# Swapping side chains on a minibinder for an OmpA-like domain

The target is an OmpA-like domain-containing protein from Mesorhizobium sp.: MYTLPKQGISCRQYEKRSPAQVALFFDSRSSVISPPVKRDLEKFANSIKDTRCNVELTALAAKEITGANAAKTNKDLAKQRIKAIMDIMTAIGIDSDRLIDTNVEYVGDKKPNTAKNRMATASLM

The starting binder is a helical miniprotein of 63 residues: SKKEIERIFKKNRKLKQIIDSILQYRPNLSNKEILDLIKIYRKGPKDLLATFRIYKAEALAAD

Computed backbone of the complex, before any changes:
Amino acid sequence: MYTLPKQGISCRQYEKRSPAQVALFFDSRSSVISPPVKRDLEKFANSIKDTRCNVELTALAAKEITGANAAKTNKDLAKQRIKAIMDIMTAIGIDSDRLIDTNVEYVGDKKPNTAKNRMATASLM
Amino acid sequence: SKKEIERIFKKNRKLKQIIDSILQYRPNLSNKEILDLIKIYRKGPKDLLATFRIYKAEALAAD
Repeated sequence: MYTLPKQGISCRQYEKRSPAQVALFFDSRSSVISPPVKRDLEKFANSIKDTRCNVELTALAAKEITGANAAKTNKDLAKQRIKAIMDIMTAIGIDSDRLIDTNVEYVGDKKPNTAKNRMATASLM
Repeated sequence: SKKEIERIFKKNRKLKQIIDSILQYRPNLSNKEILDLIKIYRKGPKDLLATFRIYKAEALAAD
């Protein structure tokens, strides 16, 4: 029977004592991680180093860039944001195998270019 | 078999991590059940992550 490795604190145990996710916000049409966002992400990454938590990374593909290819262009922006987050977390020491990204869906019909919609999320799993 | 699962995970470490995350909330899954979850992953992580969220929610509700 396949069984879990026993090293580290289980993510189920860790999550009982800590926030399950962090929201990360961006400037319009930018995938640059601002210093405040970087500090939040570093705190989050350091808090899970000794745990068995993996991290799900998602990002909204809102209508930030207009034009004929808006769906593809805004999905590419969201993917660039996820990559920028992954690069910081791996530089801190989180194994890239612990970072789970998902396919990005374009939601610009419902989500215009506002600050709340320029968001990525890191969630414990 | 356990050996087959380990071989699959060696070639796809992100799949391994999602399954390991599921097992933190459902530790008693059989090897057959794990192989069935692996089949869900074949089109990417989205459907398997949805399954994870269901299992996590059920486990937390029981706690």

The site on the target spans the N-terminal Met1, Tyr2 and Leu4, a strand surface carrying Asn54, Ile100 and Met125, and charged residues such as Arg12, Glu15, Glu56 and Asp97. Below, residues belong to the binder unless marked as the target's. All structures and binding effects here are computed, and none is measured.

## Trial 1

Q: What happens when K14E in helix 2 is paired with F52W in helix 4?

A: Predicted affinity falls far below that of the starting design. Lys14 lies against the target's Asp97 and Ile100, whereas Glu14 only grazes target Asp101, an acid it may repel. Trp52 still meets target Met125, but Ile18 loses target Ile100 and Met125, and Leu49 loses target Ile100. This trial alone cannot divide the blame.

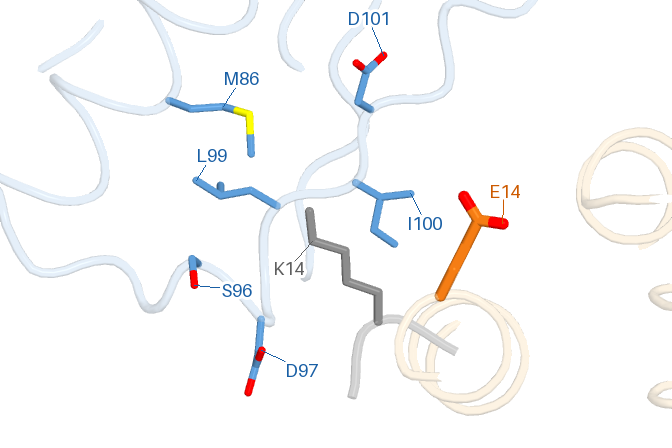
K14E near the target's Asp97, Ile100 and Asp101, with the old side chain gray, the new one orange and target residues blue. Dashes in these pictures mark polar contacts in a single prediction; the description keeps to bonds found in a majority of the models.

## Trial 2

Q: How does I34A in helix 3 fare?

A: It is predicted to destabilize the complex. Ile34 rests against the target's Tyr2, while the shorter alanine makes no lasting target contact. Glu6's contact and Asp20's hydrogen bond with that tyrosine also disappear, suggesting that Ile34 helps seat the ring among its neighbors.

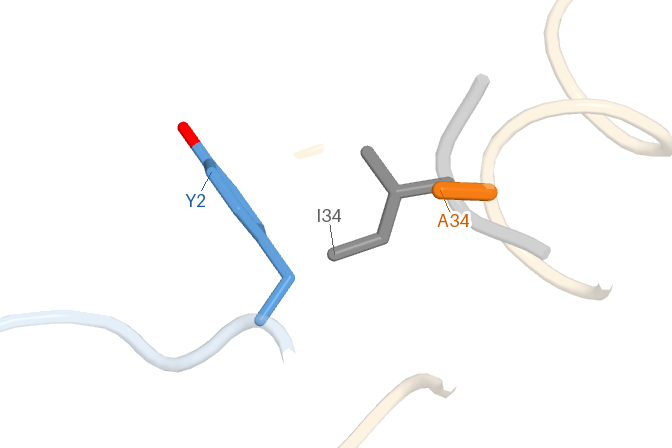
I34A beside the target's Tyr2.

## Trial 3

Q: What comes of E6D in helix 1 together with S21M in helix 2?

A: The variant ranks far lower. Originally, Glu6 touches the target's Tyr2, and Ser21 hydrogen-bonds to target Asn54 and nestles against target Met125. The variant cannot be placed reliably, so its contacts are unknown. Methionine is larger and lacks serine's hydroxyl, which could matter, but the shortened acid may also contribute.

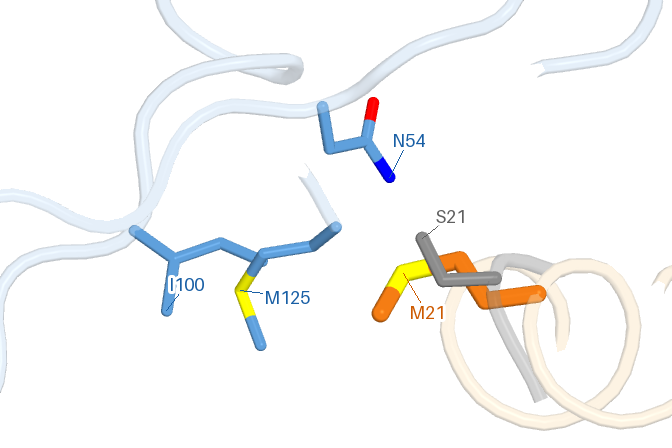
S21M with the target's Asn54, Ile100 and Met125.

## Trial 4

Q: What does F9R do in helix 1?

A: Predicted affinity is about the same, and the starting design is kept. Phe9 leans on the target's Tyr2, whereas Arg9 finds no stable partner on the target. Lys2, Ile5 and Glu6 also let go of the target's N-terminus. Losing so much at so little cost suggests that helix 1's contacts contribute modestly.

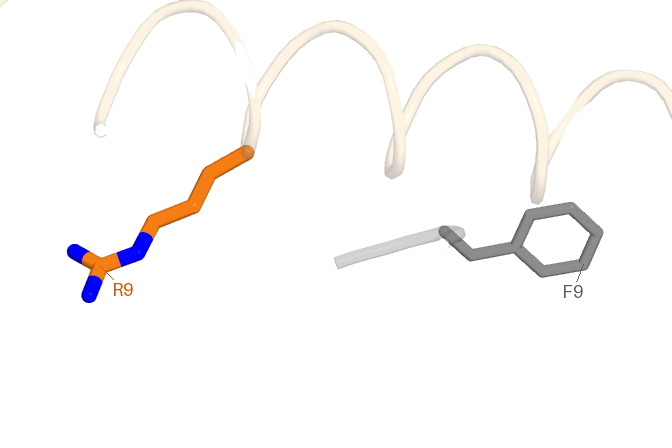
F9R, with the old binder laid onto the new pose and no target residue near enough to draw.

## Trial 5

Q: What is the effect of F52W alone?

A: The swap is computed to be highly unfavorable. Like phenylalanine, tryptophan contacts the target's Met125. As in trial 1, however, Ile18 parts from target Ile100 and Met125, and Leu49 from target Ile100. The larger ring probably disturbs this hydrophobic cluster. It could account for trial 1 by itself, leaving the effect of K14E unresolved.

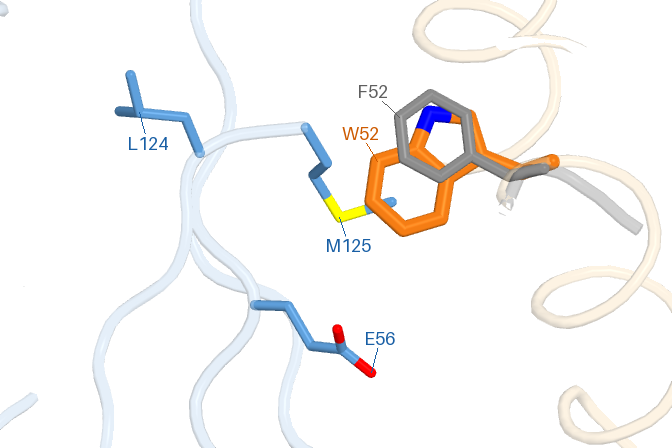
F52W with the target's Glu56, Leu124 and Met125.

## Trial 6

Q: How does the design respond to Q17F in helix 2 plus L49F in helix 4?

A: Predicted affinity falls steeply. Phe17 keeps glutamine's backbone hydrogen bond to the target's Asn54 and its contacts with target Asn54 and Asp97. Phe49 retains leucine's partners, target Ile100 and Met125, and adds target Glu56 and Thr102. The contacts do not explain the drop, though placing nonpolar rings against acidic groups might carry a cost.

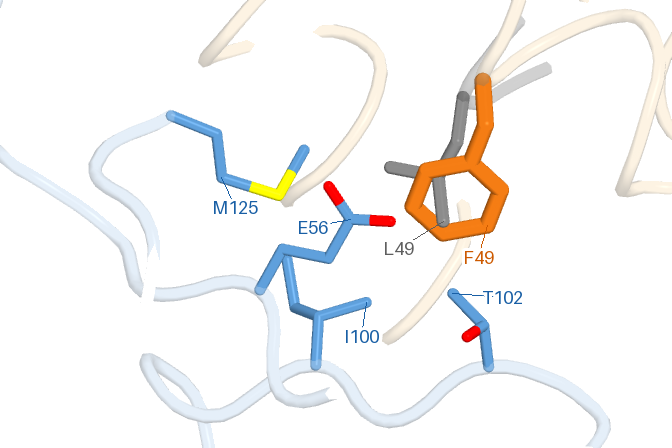
L49F among the target's Glu56, Ile100, Thr102 and Met125.

## Trial 7

Q: What follows from I5Y in helix 1 with R13P in helix 2?

A: This pair ranks lower than the starting design. Tyr5 touches the target's Tyr2, as isoleucine does. Pro13 gives up arginine's salt bridges to target Asp95 and Asp97, and proline can also strain a helix. That makes R13P the likelier cause, although neither swap is tested alone.

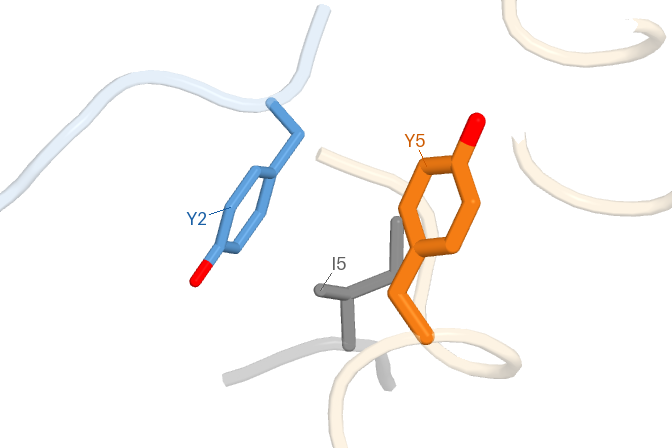
I5Y next to the target's Tyr2.

## Trial 8

Q: What about K2I and F9L, both in helix 1?

A: Together they are predicted to destabilize the complex. Ile2 preserves lysine's contact with the target's Met1, and Leu9 preserves phenylalanine's with target Tyr2. Farther away, Ile18 loses target Ile100 and Met125, and Leu49 loses target Ile100. The binder may sit differently, but the local contacts offer no clear reason.

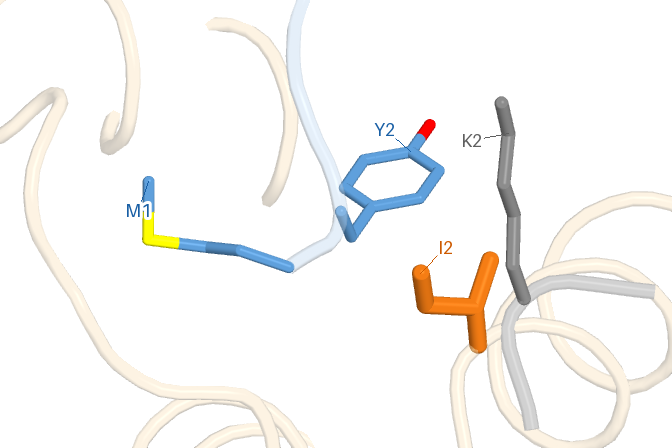
K2I with the target's Met1 and Tyr2.

## Trial 9

Q: Where does F52L leave the design?

A: Predicted affinity is lower. Leu52 still reaches the target's Met125, but Leu49 separates from both target Ile100 and Met125. With a larger and a smaller side chain each faring worse, phenylalanine seems to have the size and shape that keep this cluster together.

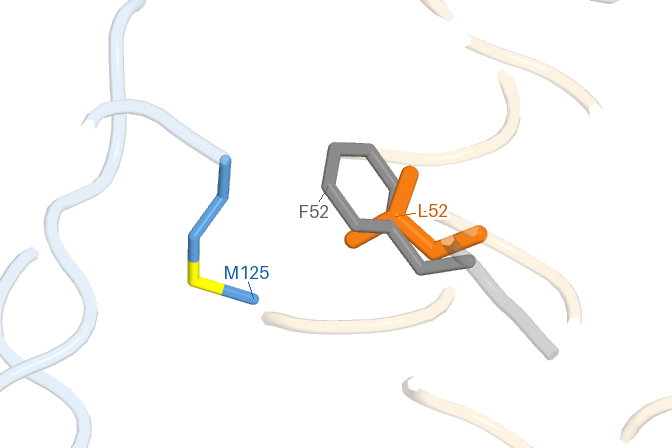
F52L beside the target's Met125.

## Trial 10

Q: What results from N12D in a loop along with D20H in helix 2?

A: Predicted affinity rises, and this variant becomes the best design so far, carrying both swaps forward. Residue 12 has no consistent target contact in either form. Asp20 hydrogen-bonds to the target's Tyr2 and touches target Leu4. His20 does both and also lies against target Tyr2 and Pro5. A ring that combines hydrogen bonding with packing plausibly suits this largely nonpolar segment, though N12D may share the credit.

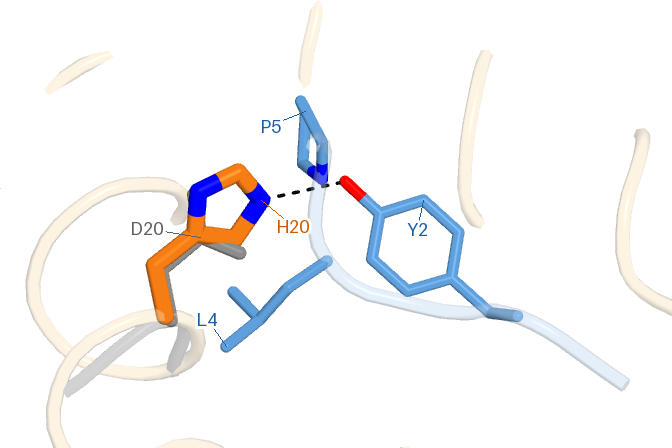
D20H with the target's Tyr2, Leu4 and Pro5.

## Trial 11

Q: How does R53M in helix 4 compare with the best design so far?

A: It is computed to be unfavorable. Arg53 forms a salt bridge with the target's Glu56. Methionine is long but uncharged and has no persistent hold on the target, so the missing charge pair is the likely reason.

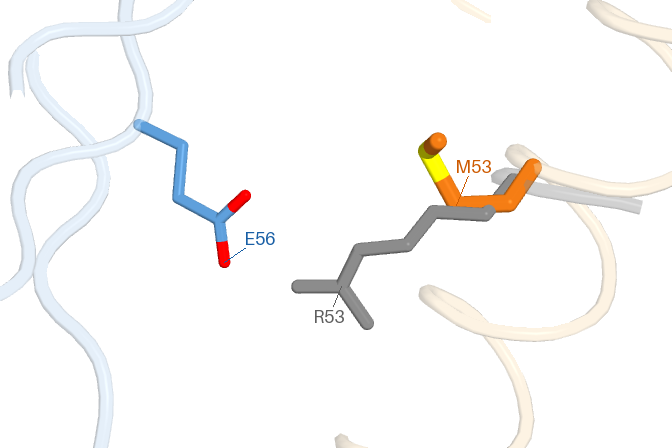
R53M near the target's Glu56.

## Trial 12

Q: What do R13E and S21Y do together in helix 2?

A: They are predicted to destabilize the complex severely. Glu13 loses arginine's salt bridge to the target's Asp97. Tyr21 reaches beyond serine's partners to target Cys11 and Cys53, and hydrogen-bonds to the backbone of target Asn54 and Met125. Meanwhile, Gln17's backbone bond to target Asn54 and Lys14's salt bridge to target Asp101 vanish. Charge reversal, a ring displacing the helix, or both could be responsible.

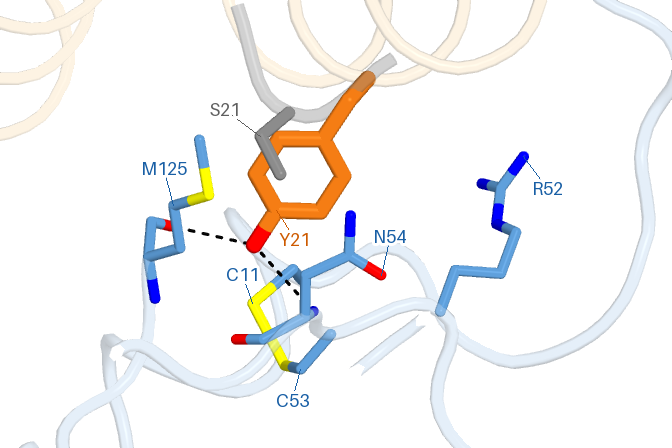
S21Y among the target's Cys11, Cys53, Asn54 and Met125.

## Trial 13

Q: How does S21H fare when joined by I34L?

A: The pair ranks far below the best design so far. Leu34 maintains isoleucine's contact with the target's Tyr2. His21 spreads onto target Cys11 and Cys53 but drops serine's hydrogen bond to target Asn54, while Ile18 leaves target Met125. Every larger residue tried at position 21 accompanies a large loss, suggesting that space is tight, although each comes with a second swap.

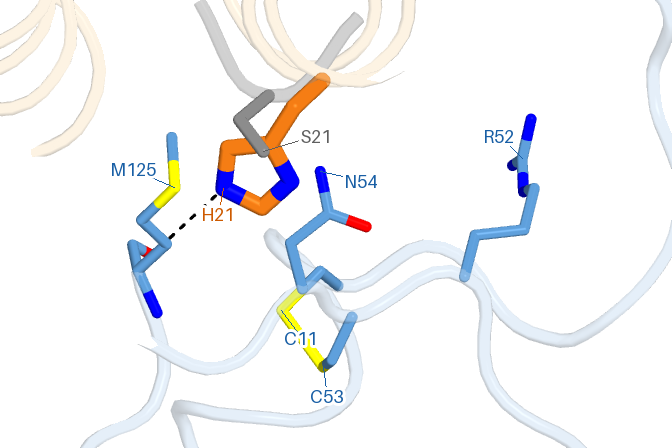
S21H among the target's Cys11, Cys53, Asn54 and Met125.

## Trial 14

Q: What is the result of I54K in helix 4?

A: Predicted affinity is much lower. Ile54 has no regular contact with the target, and the lysine variant yields no trustworthy binding geometry. Interface contacts cannot explain this, but the isoleucine may support the binder's own fold in a way a charged residue cannot.

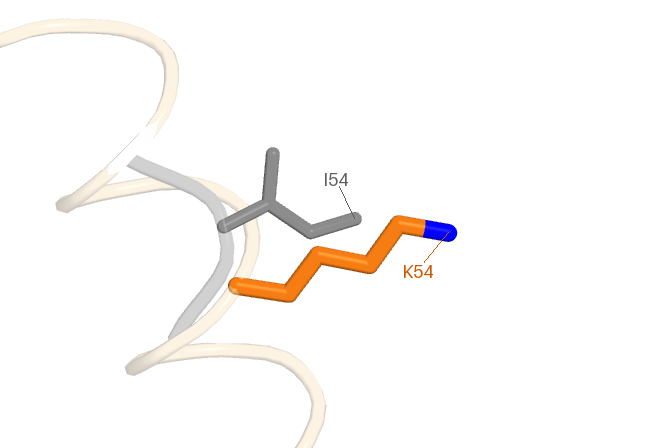
I54K, with the variant laid onto the earlier design's pose and no target residue close enough to show.

## Trial 15

Q: What happens with R53Y?

A: Predicted affinity falls sharply. Tyrosine cannot reproduce arginine's salt bridge to the target's Glu56, and the variant's position on the target is too uncertain to read contacts from. Methionine also lacks the charge yet costs less, so the rigid ring may bring an additional problem of fit.

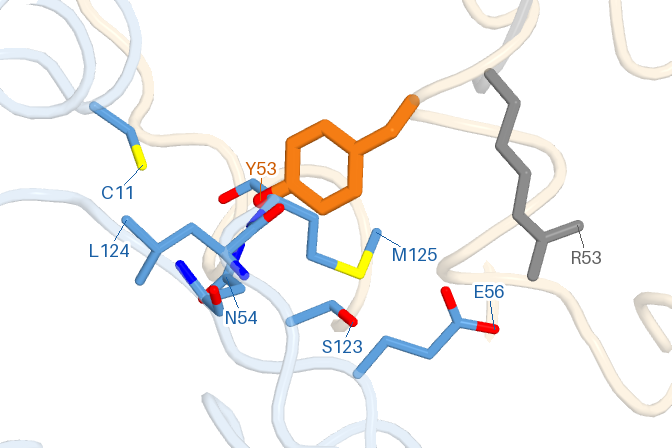
R53Y, with the variant laid onto the earlier design's pose near the target's Asn54, Glu56 and Met125.

## Trial 16

Q: What does N28G do in the loop after helix 2?

A: The variant ranks about level with the best design so far and is not carried forward. Asparagine and glycine both merely brush the target's Met1, so this side chain appears to add little to the interface.

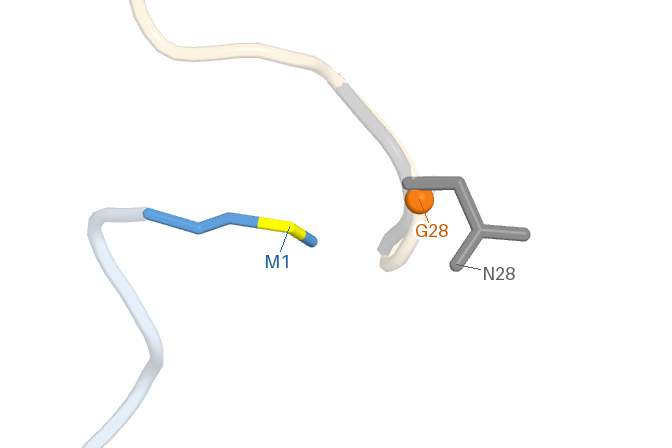
N28G near the target's Met1.

## Trial 17

Q: How does P45M in helix 4 turn out?

A: It is predicted to stabilize the complex and joins the best design so far. Pro45 has no sustained target contact, while Met45 just reaches the target's Ile100, Asp101 and Thr102. The flexible side chain may extend the hydrophobic cluster at its edge. Such light contact is only a partial explanation, and removing proline might also help the helix.

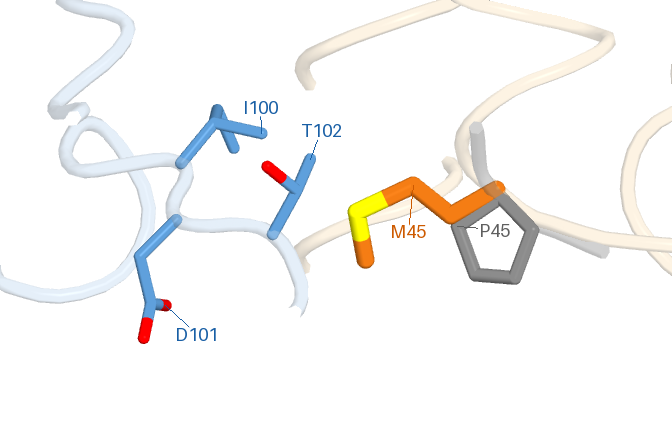
P45M with the target's Ile100, Asp101 and Thr102.

## Trial 18

Q: What is the effect of Q24E in helix 2?

A: Predicted affinity is higher, and the swap is kept. Gln24 touches the target's Leu4 and Cys11 and hydrogen-bonds to the backbone of target Cys11 and Arg52. Glu24 stays against target Leu4 but trades the rest for a hydrogen bond to target Ser10 and a close salt bridge with target Arg52. Adding a complementary charge with almost no change in size probably explains the gain.

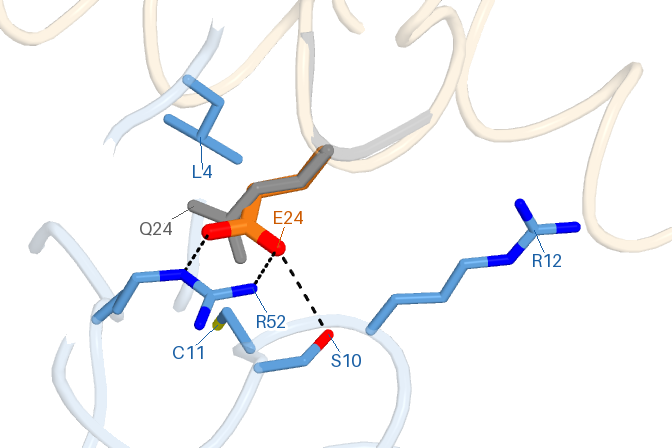
Q24E with the target's Leu4, Ser10, Cys11 and Arg52.

## The final design

The overall best carries N12D, D20H, Q24E and P45M: SKKEIERIFKKDRKLKQIIHSILEYRPNLSNKEILDLIKIYRKGMKDLLATFRIYKAEALAAD

It ranks far higher than the starting design, and its interface is modelled with confidence.

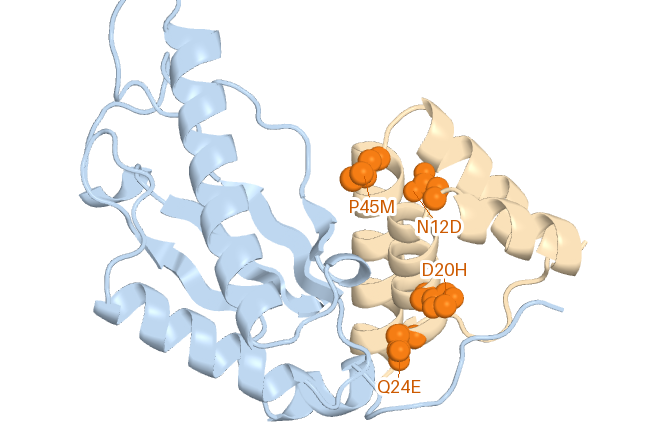
The final complex, with the target pale blue, the binder pale orange and side chains that differ from the start as orange spheres.

## What this target wants from a binder

The predictions favor a snug hydrophobic cluster over the target's Ile100 and Met125, built from Ile18, Leu49 and especially Phe52, with methionine at nearby position 45. Around the target's Tyr2, they favor Ile34 over alanine and, with less certainty, a hydrogen-bonding ring such as His20. Positions 9 and 28 appear more tolerant.

They also favor complementary charges: Glu24 for target Arg52, Arg53 for target Glu56 and probably Arg13 for target Asp97. Beside target Asn54, a small polar residue such as Ser21 seems best suited.

The computed results argue against resizing Phe52, removing the charge at position 53, putting lysine at position 54 and, more tentatively, adding bulk at 21 or phenylalanines at 17 and 49 together. Extra contacts alone do not ensure higher predicted affinity, particularly when neighboring residues lose theirs.